# Nanobody swaps against a putative pterin-4-alpha-carbinolamine dehydratase

The nanobody covered a largely hydrophobic surface of helices and adjoining loops, edged with polar side chains, on a putative pterin-4-alpha-carbinolamine dehydratase from Sphaerotilaceae. All structures and binding changes were computed, and none was confirmed by measurement.

Target sequence: MTLADLPTHCSNEVTALSEAEVSDLLDQISGWRLTQGALERRINFPNFHQTMAFVNAVAQLANEQDHHPDMHIAYGRCVVRFNTHSVRGISVNDFICAQLVNAMQPTSA

Starting nanobody: QVQLQESGGGLVQPGGSLRLSCAASGSRGRILNMGWYRQAPGKQREQVATIIHYVMTDYADSVKGRFTISRDNAKNTVYLQMNSLKPEDTAVYYCNANVLITLVKTEESWGQGTQVTVSS

Computed backbone of the complex, before any changes:
Amino acid sequence: MTLADLPTHCSNEVTALSEAEVSDLLDQISGWRLTQGALERRINFPNFHQTMAFVNAVAQLANEQDHHPDMHIAYGRCVVRFNTHSVRGISVNDFICAQLVNAMQPTSA
Amino acid sequence: QVQLQESGGGLVQPGGSLRLSCAASGSRGRILNMGWYRQAPGKQREQVATIIHYVMTDYADSVKGRFTISRDNAKNTVYLQMNSLKPEDTAVYYCNANVLITLVKTEESWGQGTQVTVSS
């Protein structure tokens, strides 16, 4: 299973991925780790204003996808966590949203 | 495939204003960001303003406070409001979009450009 084969939009009809499938997809996505049952990424910013701009962008993405993360927000940092409660695990939706988050970041990191 | 069509360029006096528009059509992919770039004769193309995912904006230092980028999601159109125009703003202005084709592939699209001339 590859990221290239996944759709670019989340769906209601998903199943839990196996550990092997999660491992394969994690090897293909930058900056995300499996931590305590969720795909997690930590992103740092110079200030709170830029942190909240990112938070609001992720919120818009999540609403469009109808798939929502947990977010932990501090001054200059956001930790984004995706999992799929309906399947009690990780689904392709978590990887779709994780990669969409990666794609929304400016090329000037 | 997204197609970008710019409009709103023209000739204006220093201190004047123009509003550029860029309409995106034909895309079934996800537009990740849109922006405006400009190129003056003999110079490199430079970023003017970018809007990412409808909310995150970034501006070149030379235009901050004078130019404003915005997006109308219903029309898939991005705008550049240019105020307090200066002769150094004279350039061809290009609309740009990055579109997600697959989760691992993006495609960059450019408009054909619209001329902005600020003459004293």

Numbering is sequential along each chain. Binder CDR2 lay against the target helix spanning Ala53 to Leu61, CDR1 reached target Glu64 and Leu100, and binder Leu103 in CDR3 sat among target Leu3, Leu6, Thr8, Ile96, Gln99 and Leu100. All swaps were in the binder, and each design was compared with the parent sequence, the best so far.

## Leu32 to Val, Leu103 to Val

With these swaps, predicted engagement was severely impaired, and no reliable pose emerged. Binder Leu32 had touched target Ala103, while Leu103 had occupied its hydrophobic pocket. Valine, though nonpolar, may have been too short at either site.

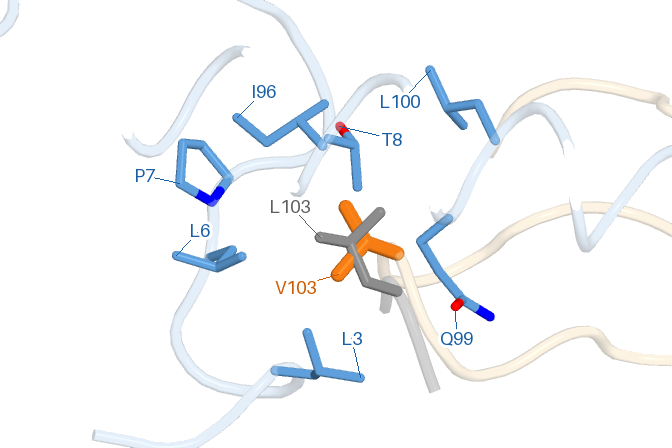
Leu103 to Val, old side chain gray and new orange, with target residues including Leu6, Ile96 and Gln99 in blue. These views use one predicted model apiece and draw its polar contacts as dashes; the text follows the consensus of the predictions, so the two can differ.

## Leu32 to Ser, Tyr54 to Thr, Leu100 to Asn

The computed verdict was strongly affinity-reducing, with no dependable placement. Binder Leu32 and Tyr54 had rested on target Ala103 and Gln60, while binder Leu100 only grazed the surface. Small polar replacements probably buried less of it.

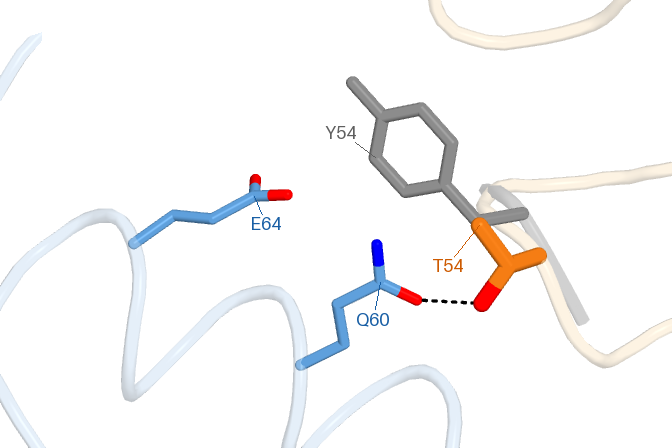
Tyr54 to Thr beside target Gln60 and Glu64.

## Arg30 to Ile, His53 to Tyr

This pair helped predicted binding and entered the parent sequence. Binder Ile30 gave up arginine's salt bridge to target Glu64 but added packing against target Thr8 and His9. Binder Tyr53 kept target Ala57, Gln60 and Met104 while losing Leu61. Nonpolar packing may have outweighed the lost charge pair.

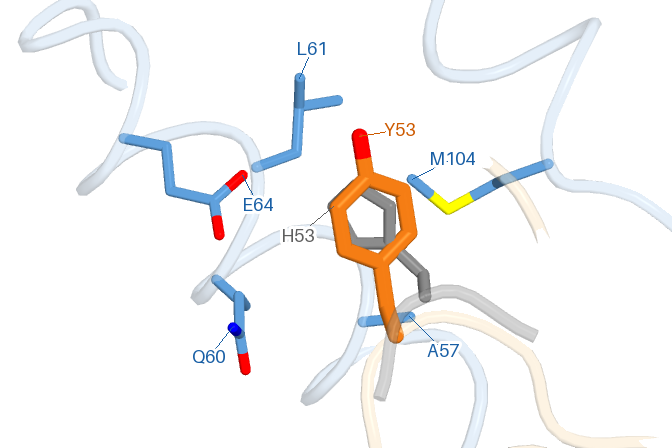
His53 to Tyr among target Ala57, Gln60, Leu61 and Met104.

## Val55 to Asp, Val104 to Glu

This variant was expected to bind less strongly. Binder Asp55 hydrogen-bonded to target Asn56 and shifted its packing to target Ala53, leaving Ala57. Binder Glu104 stayed against target Leu3 and Ala4. Placing carboxylates on nonpolar surface probably cost favorable hydration.

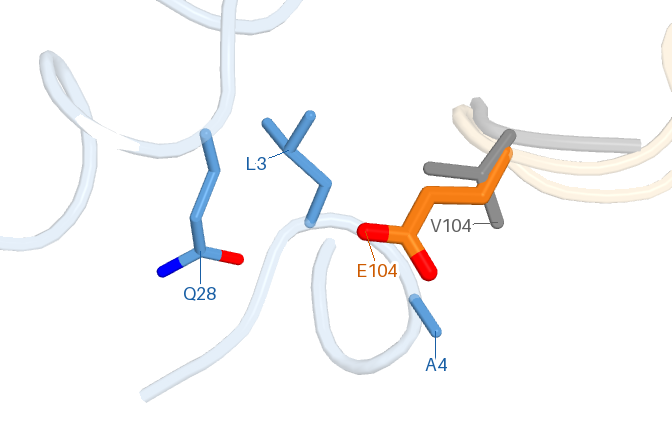
Val104 to Glu with target Leu3, Ala4 and Gln28.

## Tyr53 to Asp, Val104 to Pro

This design was dropped, with far worse modelled binding and no trustworthy pose. Aspartate put charge where the binder's ring had met target Ala57 and Met104, and proline may have distorted CDR3 beside target Leu3.

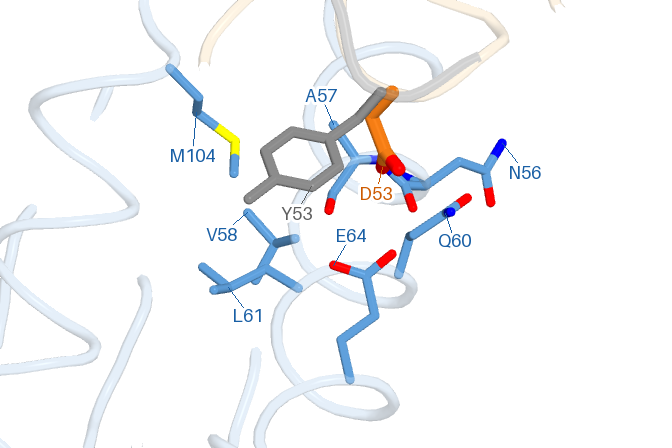
Tyr53 to Asp, overlaid on the earlier pose, near target Ala57, Gln60 and Met104.

## Met56 to Ala, Leu103 to Ser

Estimated affinity fell far below the parent sequence's, and placement was uncertain. Binder Met56 had covered target Ala53, Phe54, Ala57 and Pro106. Shortening it together with binder Leu103 presumably stripped hydrophobic packing from both loops.

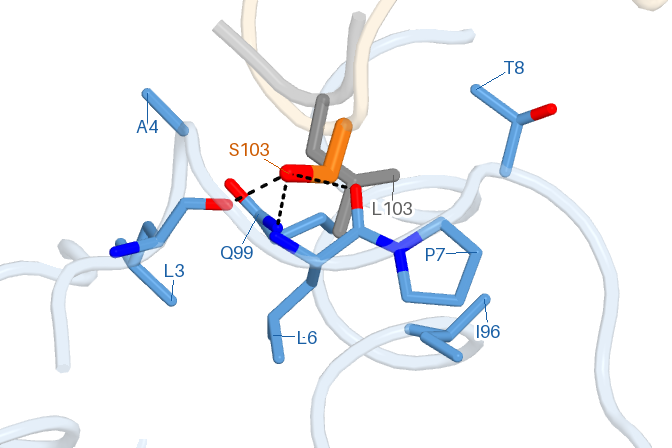
Leu103 to Ser among target Leu3, Leu6 and Ile96.

## Tyr54 to Lys, Asn98 to Arg, Val104 to Thr

With these swaps, predicted engagement was enhanced, and all were carried forward. Binder Lys54 retained target Gln60 and added a salt bridge to Glu64. Binder Arg98 hydrogen-bonded to the target Ala103 backbone, where asparagine had made no lasting contact. Binder Thr104 packed as valine had, so the new polar links plausibly contributed.

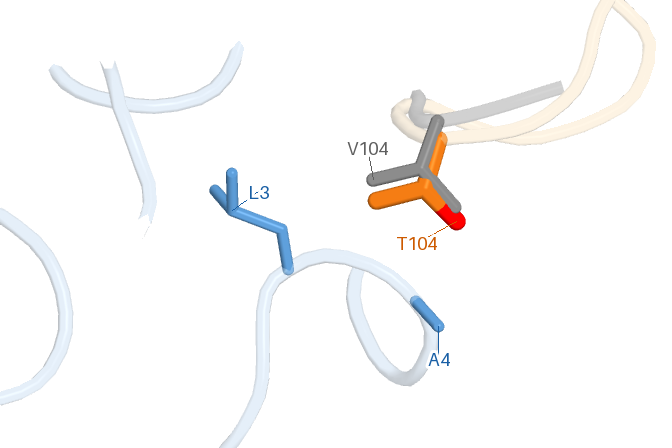
Val104 to Thr beside target Leu3 and Ala4.

## Tyr53 to His, Lys54 to Arg, Thr104 to Val

The prediction here was affinity-reducing. Binder His53 exchanged tyrosine's hydrogen bond to target Glu64, present in this parent sequence, for one to the target Leu61 backbone. The other swaps preserved their contacts, leaving the decline poorly explained.

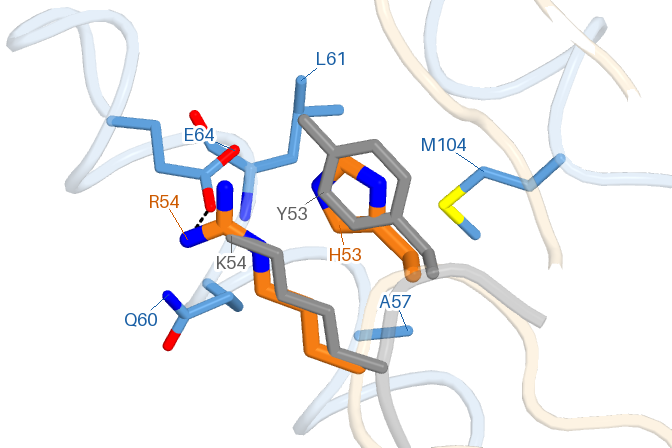
Tyr53 to His and Lys54 to Arg near target Gln60, Leu61 and Glu64.

## Tyr53 to Pro, Leu100 to Phe

Together these greatly hindered predicted binding, leaving no credible pose. Binder Tyr53 had engaged target Gln60, Leu61, Glu64 and Met104, whereas binder Leu100 was peripheral. Proline removed the aromatic ring and may have bent CDR2.

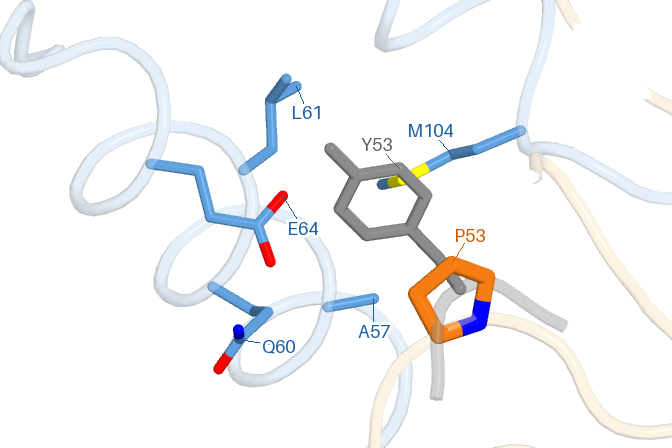
Tyr53 to Pro, overlaid on the earlier pose, near target Gln60, Leu61 and Met104.

## Tyr53 to His, Arg98 to Asn, Leu100 to Asn

This variant was expected to bind far less strongly and could not be placed reliably. It removed side chains that had hydrogen-bonded to target Glu64 and Ala103 and made a marginal leucine polar, losses that may have compounded.

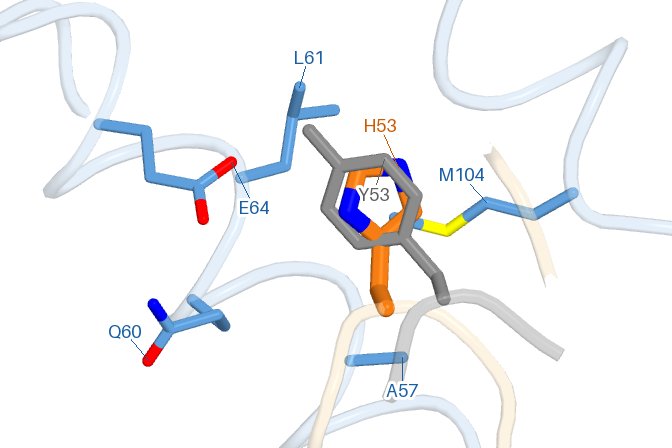
Tyr53 to His with target Leu61, Glu64 and Met104.

## Tyr53 to Leu, Thr104 to Ile

This pair was discarded for worse predicted binding. Binder Leu53 held only target Met104, losing Gln60, Leu61 and Glu64, while binder Ile104 matched threonine's contacts. Leucine apparently lacked the reach or shape to span the site.

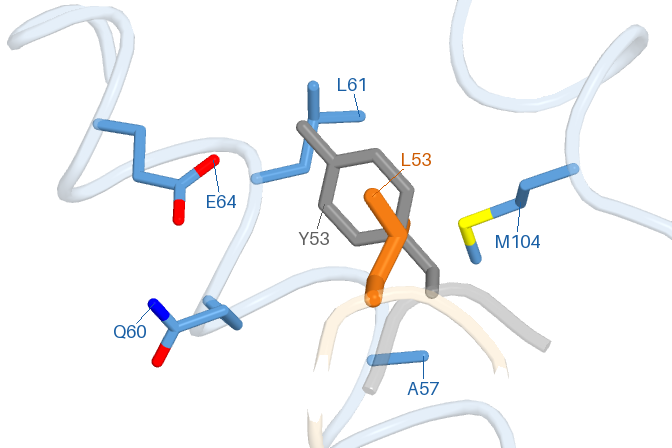
Tyr53 to Leu among target Gln60, Leu61 and Met104.

## Gly29 to Arg, Val55 to Tyr

Estimated affinity rose, making this the parent sequence. Binder Tyr55 spread over target Ala53, Asn56 and Ala57, where valine had met only Ala57. Binder Arg29, like glycine, made no persistent contact. The binder's framework Asn73 gained a hydrogen bond to target Gln60, though CDR2 lost its polar links to target Glu64. Broader helix coverage may have compensated.

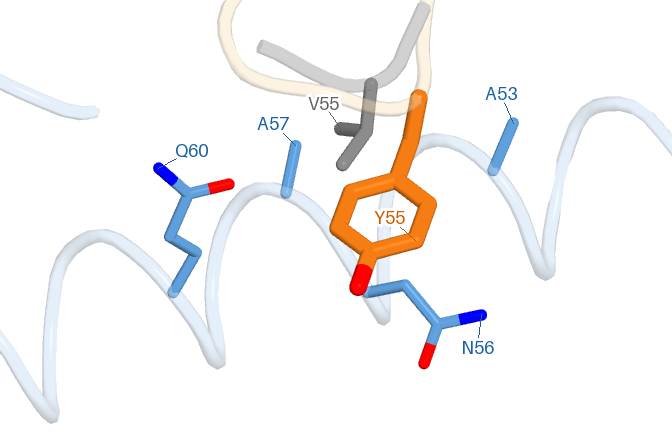
Val55 to Tyr with target Ala53, Asn56 and Ala57.

## Met56 to Phe, Thr104 to Arg

With these swaps, modelled engagement was sharply impaired. Binder Phe56 lost target Ala53, binder Tyr53 lost target Leu61, and binder Arg104 remained against target Leu3 and Ala4. A rigid ring or misplaced charge could have hurt, but these modest shifts hardly explained so large a drop.

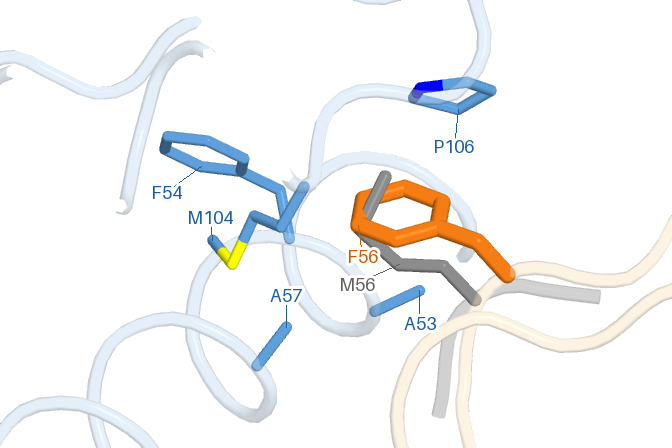
Met56 to Phe beside target Ala53, Phe54 and Ala57.

## Ile30 to Tyr, Tyr53 to Thr

The computed effect was affinity-reducing. Binder Tyr30 gained a hydrogen bond to target Glu64 but lost Thr8. Binder Thr53 no longer reached target Leu61 or Met104, and neighboring CDR2 packing thinned. Added hydrogen bonding apparently could not replace that burial.

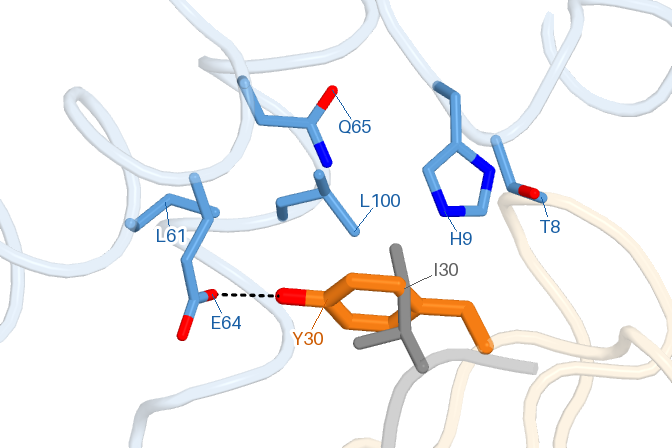
Ile30 to Tyr near target Thr8, His9 and Glu64.

## Ile30 to Glu, Ile101 to Leu, Leu103 to Asn

These swaps badly hindered predicted binding, and no convincing pose remained. Binder Ile101 had merely brushed target Thr8, but binder Ile30 and Leu103 had both packed against target Leu100, a surface probably ill suited to polar replacements.

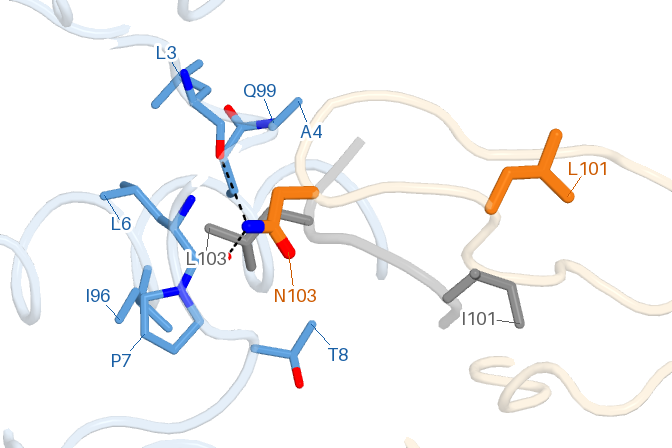
Leu103 to Asn and Ile101 to Leu with target Leu6, Thr8 and Ile96.

## Tyr55 to Phe, Leu103 to Asp

Much weaker binding was expected, with the pose unresolved. Phenylalanine preserved the ring that had covered target Ala57, so the likelier problem was aspartate's charge in the pocket lined by target Leu6 and Ile96.

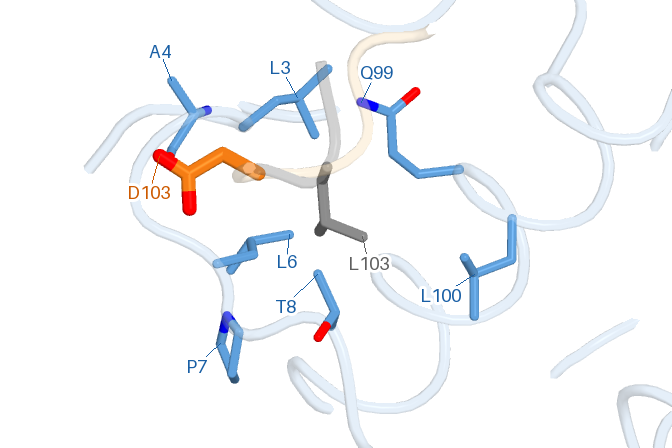
Leu103 to Asp among target Leu6, Gln99 and Leu100.

## Tyr53 to Met, Leu100 to Phe

This design was kept as the parent sequence, with better predicted binding. Flexible binder Met53 added target Ala57 to tyrosine's contacts, and binder Phe100 lay on target Leu100 and Ala103 instead of Thr8. Binder Arg98 lost its hydrogen bond, suggesting that hydrophobic fit mattered more. Phe100 had also accompanied Pro53, which implicated proline in that earlier decline.

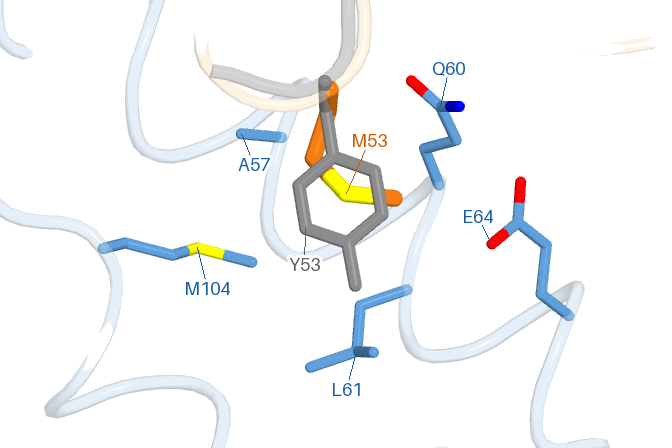
Tyr53 to Met among target Ala57, Gln60, Leu61 and Met104.

## Ile30 to Trp, Ile52 to Leu, Leu103 to Gln

Estimated affinity was far below the parent sequence's, without a dependable pose. Tryptophan added bulk near target His9, leucine changed the branching beside target Met104, and glutamine brought an amide to the hydrophobic pocket. Any could have contributed.

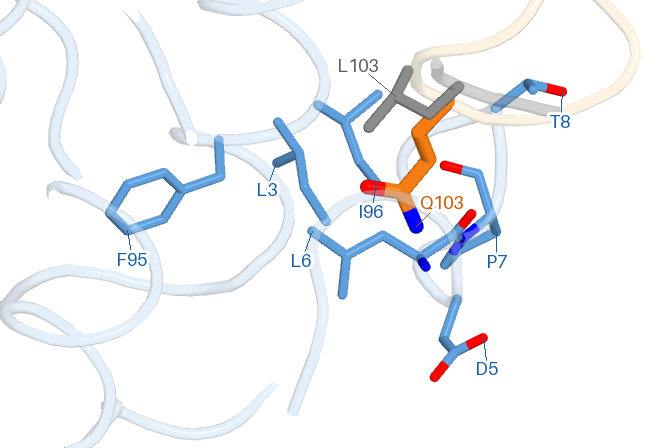
Leu103 to Gln, overlaid on the earlier pose, near target Leu3, Leu6 and Ile96.

## The resulting nanobody

The best design carried Gly29 to Arg, Arg30 to Ile, His53 to Met, Tyr54 to Lys, Val55 to Tyr, Asn98 to Arg, Leu100 to Phe and Val104 to Thr. It was predicted to bind far better than the start, through a confidently modelled interface.

Final sequence: QVQLQESGGGLVQPGGSLRLSCAASGSRRIILNMGWYRQAPGKQREQVATIIMKYMTDYADSVKGRFTISRDNAKNTVYLQMNSLKPEDTAVYYCNARVFITLTKTEESWGQGTQVTVSS

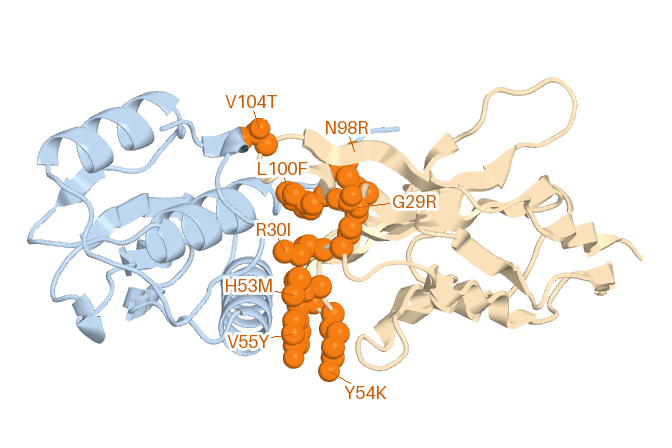
The final complex, target pale blue and binder pale orange, with side chains changed from the start as orange spheres.

## What this target wants

Because swaps came in groups, individual preferences remained inferences. The predictions favored leucine at binder position 103, in the pocket around target Leu6, Ile96 and Leu100; every design replacing it fared far worse. Binder Ile30 and Phe100 extended that nonpolar cover.

In CDR2, they favored flexible, hydrophobic methionines at 53 and 56 and a broad tyrosine at 55, all converging on target Ala57. Polar binder residues suited the rim, with Lys54 and Asn73 at target Gln60, and small Thr104 sufficed beside target Leu3. A salt bridge to target Glu64 appeared dispensable.

The predictions disfavored designs with acidic residues on the nonpolar patches, proline in the contact loops, shorter or polar side chains at binder position 103, or reduced reach at binder position 53.